# Side-chain substitutions in a minibinder against a monooxygenase reductase

The target is the reductase component of 4-hydroxyphenylacetate 3-monooxygenase.

Target sequence: MTSENTDRPSPPVPSEVGEGLKAAFRAHPAGVAIITAMTPDGPVGLTASSVASVAVDPAAIVFSVTRATGSAGAILSAGSFVVHLIDDEHSALAQSFAVSGAERFTPEQGWGALPTGEPYLREARAAMRGHTMTTVAVGSSTVVVAEIDEVLLGRPGRPLVYLDRRFHTLAQDPD

Starting binder: DEMDEEDRALHREITRHGMPAFLRMLEQPAEDDGDWRARFAARLRALLAREGGIDLEEAWAFYREYFRERRRQRRRR

All structures and outcomes here are computed predictions, untested by experiment.

## 1. M19L

In the M19L variant, predicted binding is weaker than in the starting design, which remains the baseline. The binder's Met19, in helix 2, lies against target Pro115 and Thr116. Leucine keeps the backbone hydrogen bond to Pro115 but loses Thr116, perhaps because its branched side chain has less reach.

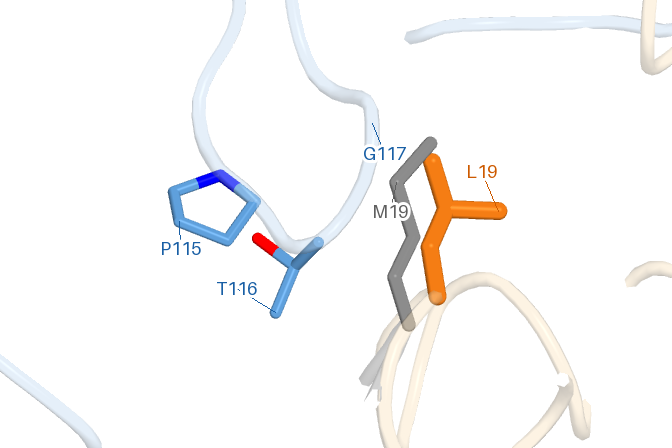
M19L beside target Pro115 and Thr116, with the old side chain gray, the new one orange and target residues blue. Each close-up shows one of several predicted models, with close polar atoms joined by dashes; the text counts only contacts that most of the models share.

## 2. H11F+W60F

H11F+W60F yields a binder predicted to be tighter, and this candidate becomes the baseline. In helix 1, Phe11 keeps histidine's contacts with target Thr39 and Pro40 and adds Met38. In helix 4, Phe60 still covers target Met38, Asp41 and Gly42 but gives up Pro43. Nonpolar rings plausibly suit the surface around Met38, though neither substitution can be credited alone.

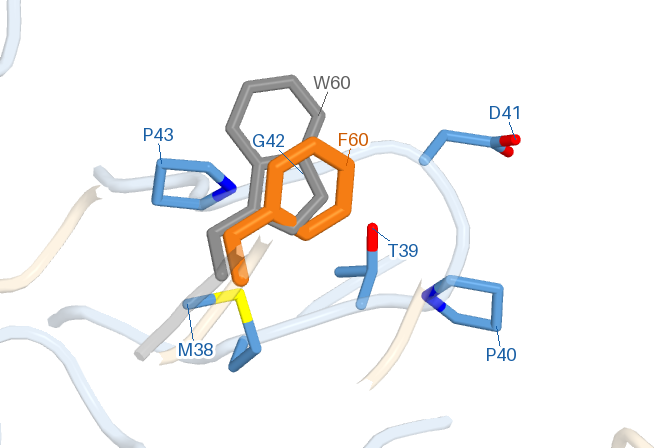
W60F beside the target stretch from Met38 to Pro43.

## 3. G53Q

G53Q is predicted to be neutral for binding and is not kept. The binder's loop residue Gly53 only grazes target Arg122, whereas glutamine rests against both Gly112 and Arg122. The backbone of binder Gly52 meanwhile loses its hydrogen bond to Arg122, so gain and loss may cancel.

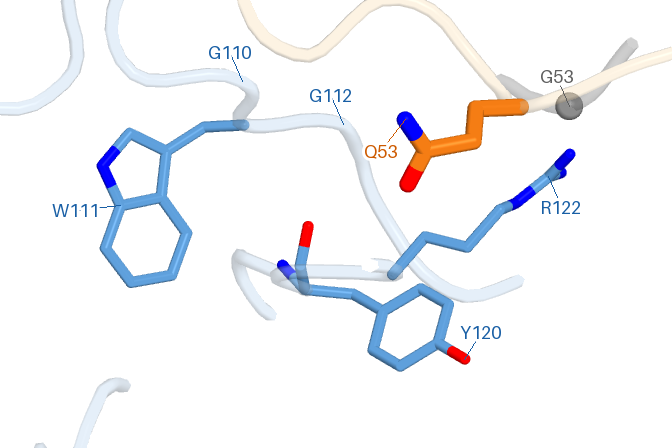
G53Q near target Gly112 and Arg122.

## 4. L56F+F60L

Versus the baseline, L56F+F60L is probably a far weaker binder, and it is dropped. In the baseline, Leu56 of helix 4 nestles among target Pro43, Phe105, Gly112 and Pro119. The candidate cannot be placed reliably on the target, so its contacts are unknown. A ring may crowd that hydrophobic site, but shrinking binder Phe60 could also contribute.

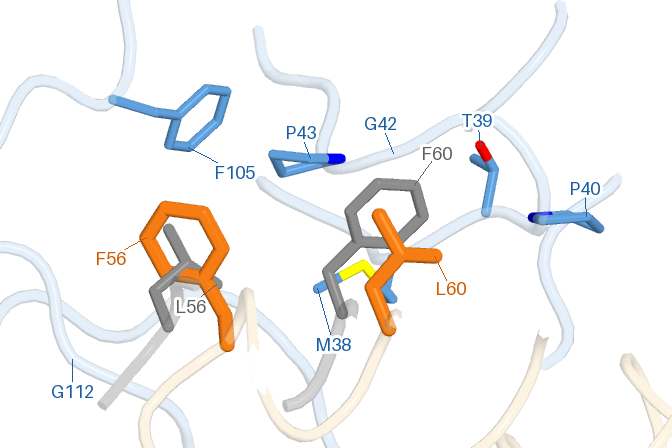
L56F+F60L with target Met38, Pro43, Phe105 and Gly112.

## 5. R16M

R16M is a predicted impairment, so arginine stays. The binder's Arg16, in helix 1, touches target Gly79 and both packs against and hydrogen-bonds to His131. Methionine, which lacks arginine's polar tip, retains only Gly79. The cost could lie in the lost contact or in putting a nonpolar group where a polar one is preferred.

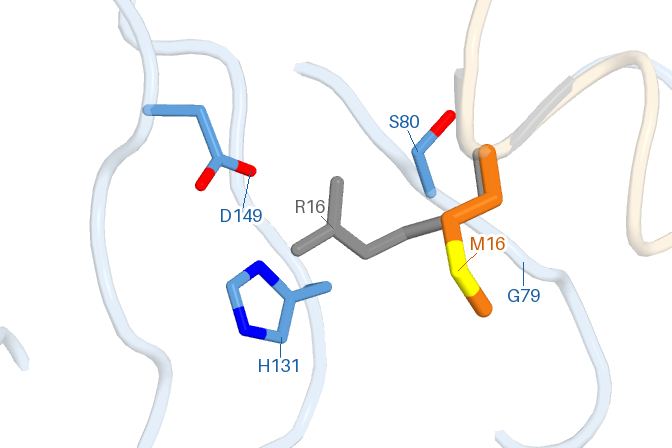
R16M near target Gly79 and His131.

## 6. F11M+L56F

In the F11M+L56F variant, binding is expected to be far weaker than in the baseline, which stands. The binder loses the ring that covered target Met38 to Pro40, and again no dependable bound arrangement emerges. L56F is shared with candidate 4, which casts suspicion on extra bulk beside target Phe105, although neither candidate isolates it.

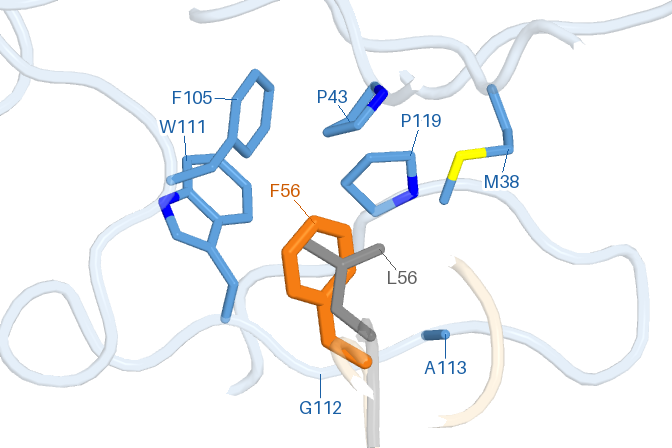
L56F among target Pro43, Phe105, Gly112 and Pro119.

## 7. T15M

T15M yields a much tighter binder in the prediction and is carried forward. Thr15, in binder helix 1, offers only a hydrogen bond from its backbone to target Ser80. Methionine preserves that bond and extends to target Met38, Gly117 and Glu118. Its long, flexible side chain appears to fill space between two target segments that threonine cannot span.

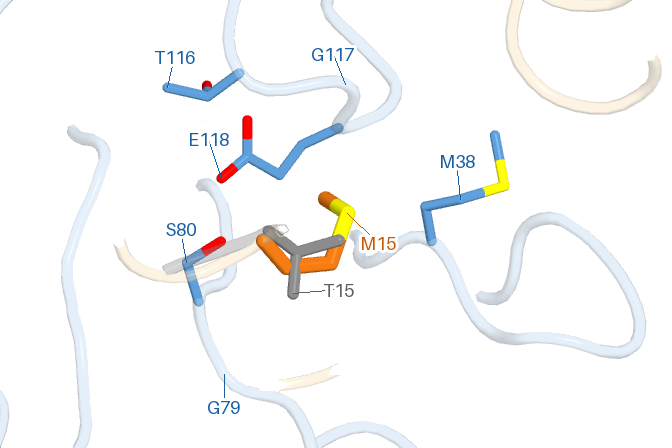
T15M with target Met38, Ser80, Gly117 and Glu118.

## 8. Y63L

Y63L is predicted to benefit binding and joins the baseline. Tyr63, in binder helix 4, leans on target Met38, which leucine hardly reaches, so local contacts do not explain the gain. Elsewhere, the backbones of binder Met15 and Arg16 gain hydrogen bonds to target Arg129, and binder Met19 shifts its backbone bond from target Pro115 to Thr116. Removing the ring may let the binder settle differently.

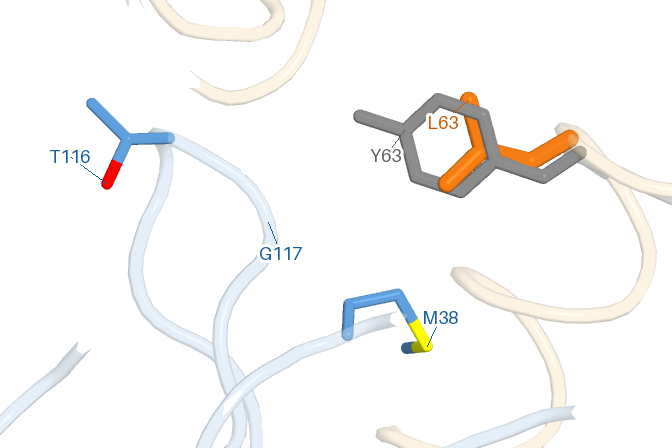
Y63L near target Met38, Thr116 and Gly117.

## 9. M19Y+F60W

Versus the baseline, M19Y+F60W is probably the weaker binder and is set aside. Binder Trp60 meets the same target residues as phenylalanine, while Tyr19 moves its backbone bond back to target Pro115. Binder Pro20 loses target Pro115, and binder Leu56 loses target Pro43. One or both larger rings may be displacing neighboring contacts.

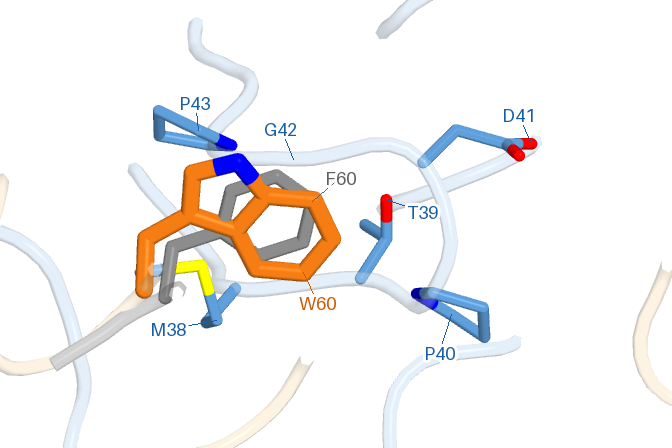
F60W beside target Met38, Pro40, Asp41 and Gly42.

## 10. F60D+L63I

For F60D+L63I, the prediction is impaired binding, and the baseline holds. Binder Ile63 gains packing against target Met38, but Asp60 only skims the surface that phenylalanine covered. Losing the ring and placing a negative charge near target Asp41 are plausible costs, though the effect of Ile63 cannot be separated.

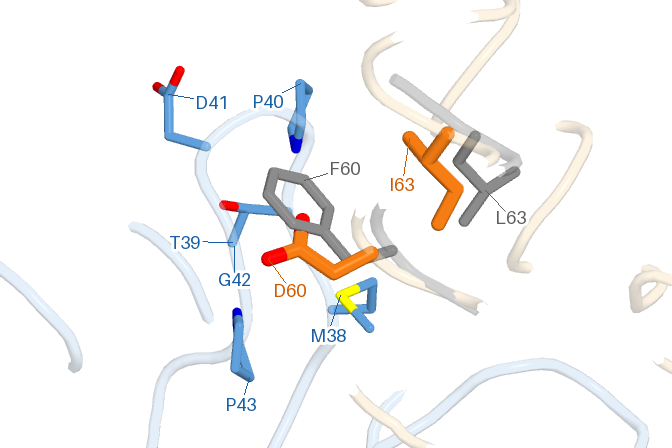
F60D+L63I along target Met38 to Pro43.

## 11. F11W

In the F11W variant, modelled binding is about as strong as in the baseline, so Phe11 stays. Tryptophan covers the same target residues, Met38, Thr39 and Pro40, and adds a hydrogen bond to the Met38 backbone. Binder Arg8 also forms a salt bridge with target Asp41. These polar additions may only repay the cost of shedding water.

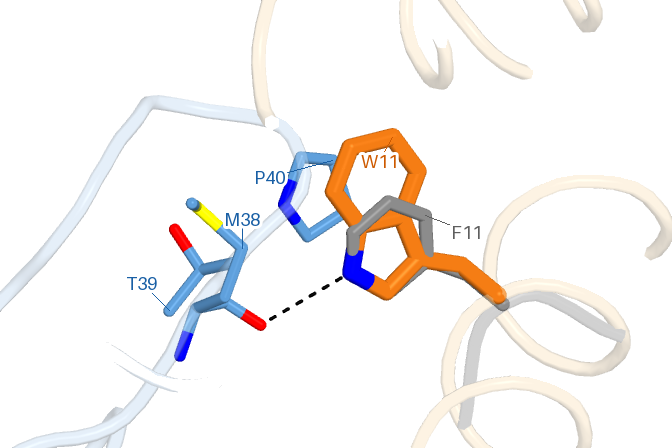
F11W against target Met38, Thr39 and Pro40.

## 12. L56G

L56G yields a binder predicted to be far looser and is discarded. Without a side chain, binder position 56 loses its hold on target Pro43, Phe105, Gly112 and Pro119. The binder shifts, and its backbone hydrogen bonds from Arg16 to target Arg129 and from Met19 to target Thr116 disappear. Leucine thus seems to anchor the wider interface, and glycine may also destabilize helix 4.

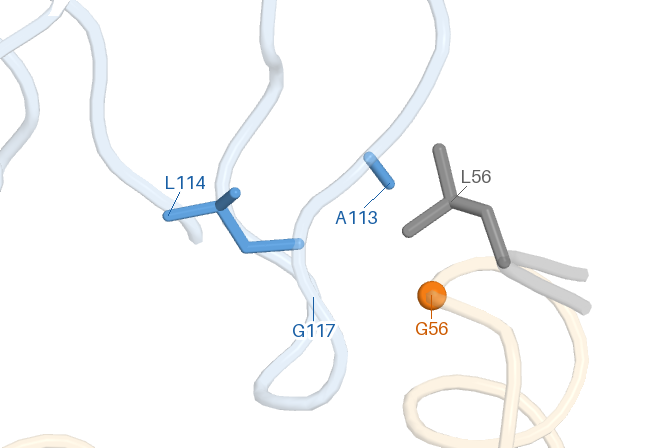
L56G near target Ala113, Leu114 and Gly117, with the old binder superimposed on the new pose.

## 13. R16E

R16E is predicted to be neutral for binding and is not adopted. Binder Glu16 keeps target Gly79 but loses His131 and the backbone bond to Arg129, while binder Arg12 gains contact with Gly79. Since glutamate and methionine both give up His131, that loss alone cannot explain candidate 5. The position may simply favor a polar side chain of either charge.

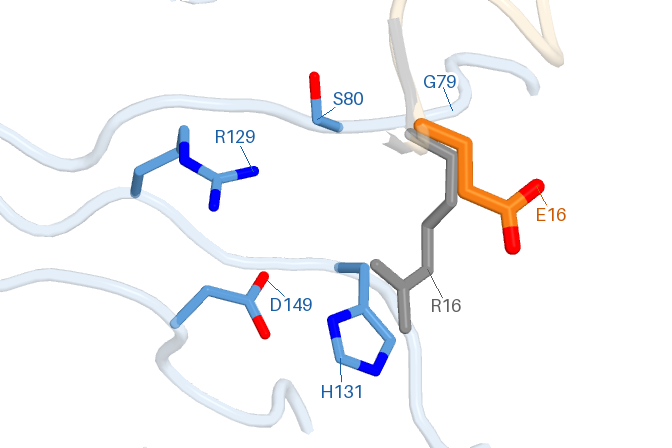
R16E near target Gly79, Arg129 and His131.

## 14. I54V

Versus the baseline, I54V is probably an equally good binder, and isoleucine is retained. This binder loop residue keeps its packing and backbone hydrogen bond with target Ala113 while trading Pro115 for Leu114. The backbone pairing may matter more than the missing methyl group.

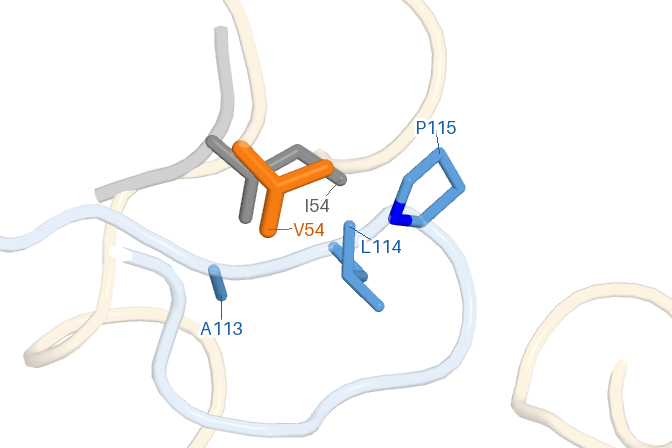
I54V beside target Ala113, Leu114 and Pro115.

## 15. M19S

M19S brings a large predicted impairment and is rejected. Binder Ser19 touches target Pro115 and hydrogen-bonds to its backbone, but abandons Thr116 and Gly117. Binder Met15 also loses target Met38, and the backbone bonds to target Arg129 vanish. A small polar residue apparently cannot replace the packing that helps seat this region.

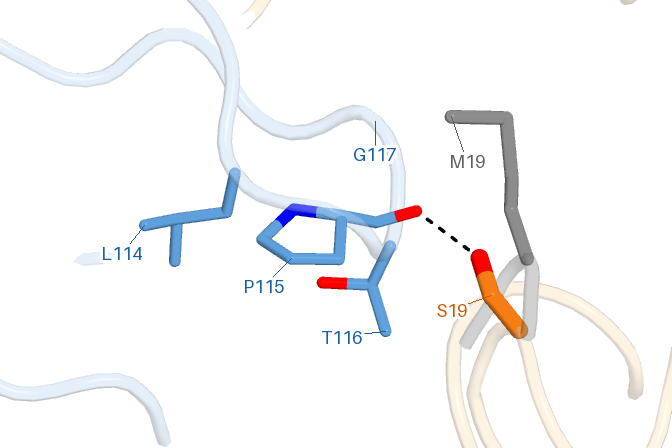
M19S beside target Pro115, Thr116 and Gly117.

## 16. M3L+L56R

In the M3L+L56R variant, computed binding is far weaker, leaving the baseline unchanged. Beforehand, the binder's loop residue Met3 rests on target Pro40; afterward, the complex is too uncertain for contacts to be read. Charged arginine in the hydrophobic site of binder Leu56 is the likelier cause, though M3L may share the blame.

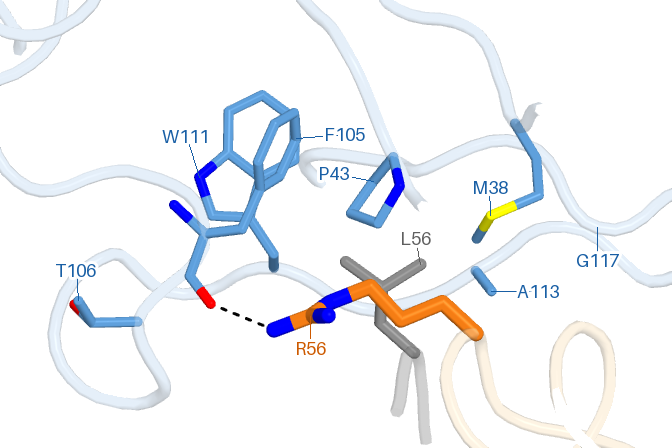
L56R with target Met38, Pro43, Phe105 and Trp111.

## What the target favors

The best design overall carries H11F+T15M+W60F+Y63L and is predicted to bind far better than the start, with a confidently modelled interface.

Final binder: DEMDEEDRALFREIMRHGMPAFLRMLEQPAEDDGDWRARFAARLRALLAREGGIDLEEAFAFLREYFRERRRQRRRR

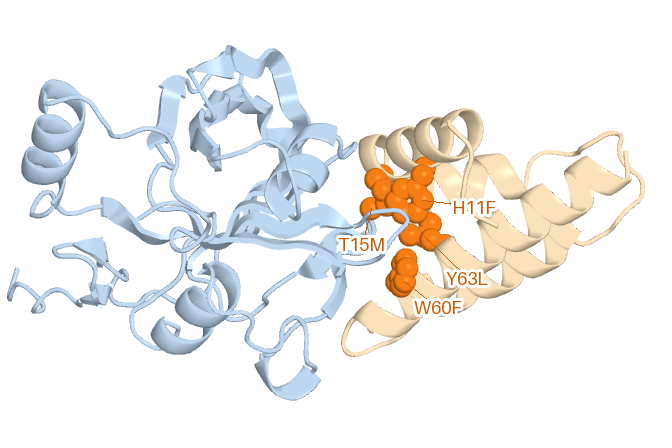
The final complex, with the target pale blue, the binder pale orange and side chains that differ from the start as orange spheres.

The predictions favor a binder that surrounds target Met38 with nonpolar side chains: an aromatic ring at position 11, methionine at 15 and phenylalanine at 60, with leucine preferred to tyrosine at nearby 63. They favor leucine at 56, between target Pro43 and Phe105, and methionine at 19, along target Thr116 and Gly117. Binder position 54 accepts isoleucine or valine while its backbone pairs with target Ala113, and position 16 accepts arginine or glutamate.

The predictions argue against glycine at binder position 56, serine or leucine at 19, and methionine at 16. From paired substitutions only, they also disfavor a ring or positive charge at 56, tyrosine at 19, and replacing Phe60. Added hydrogen bonds or salt bridges do not reliably improve predicted binding, so well-fitted nonpolar packing comes first.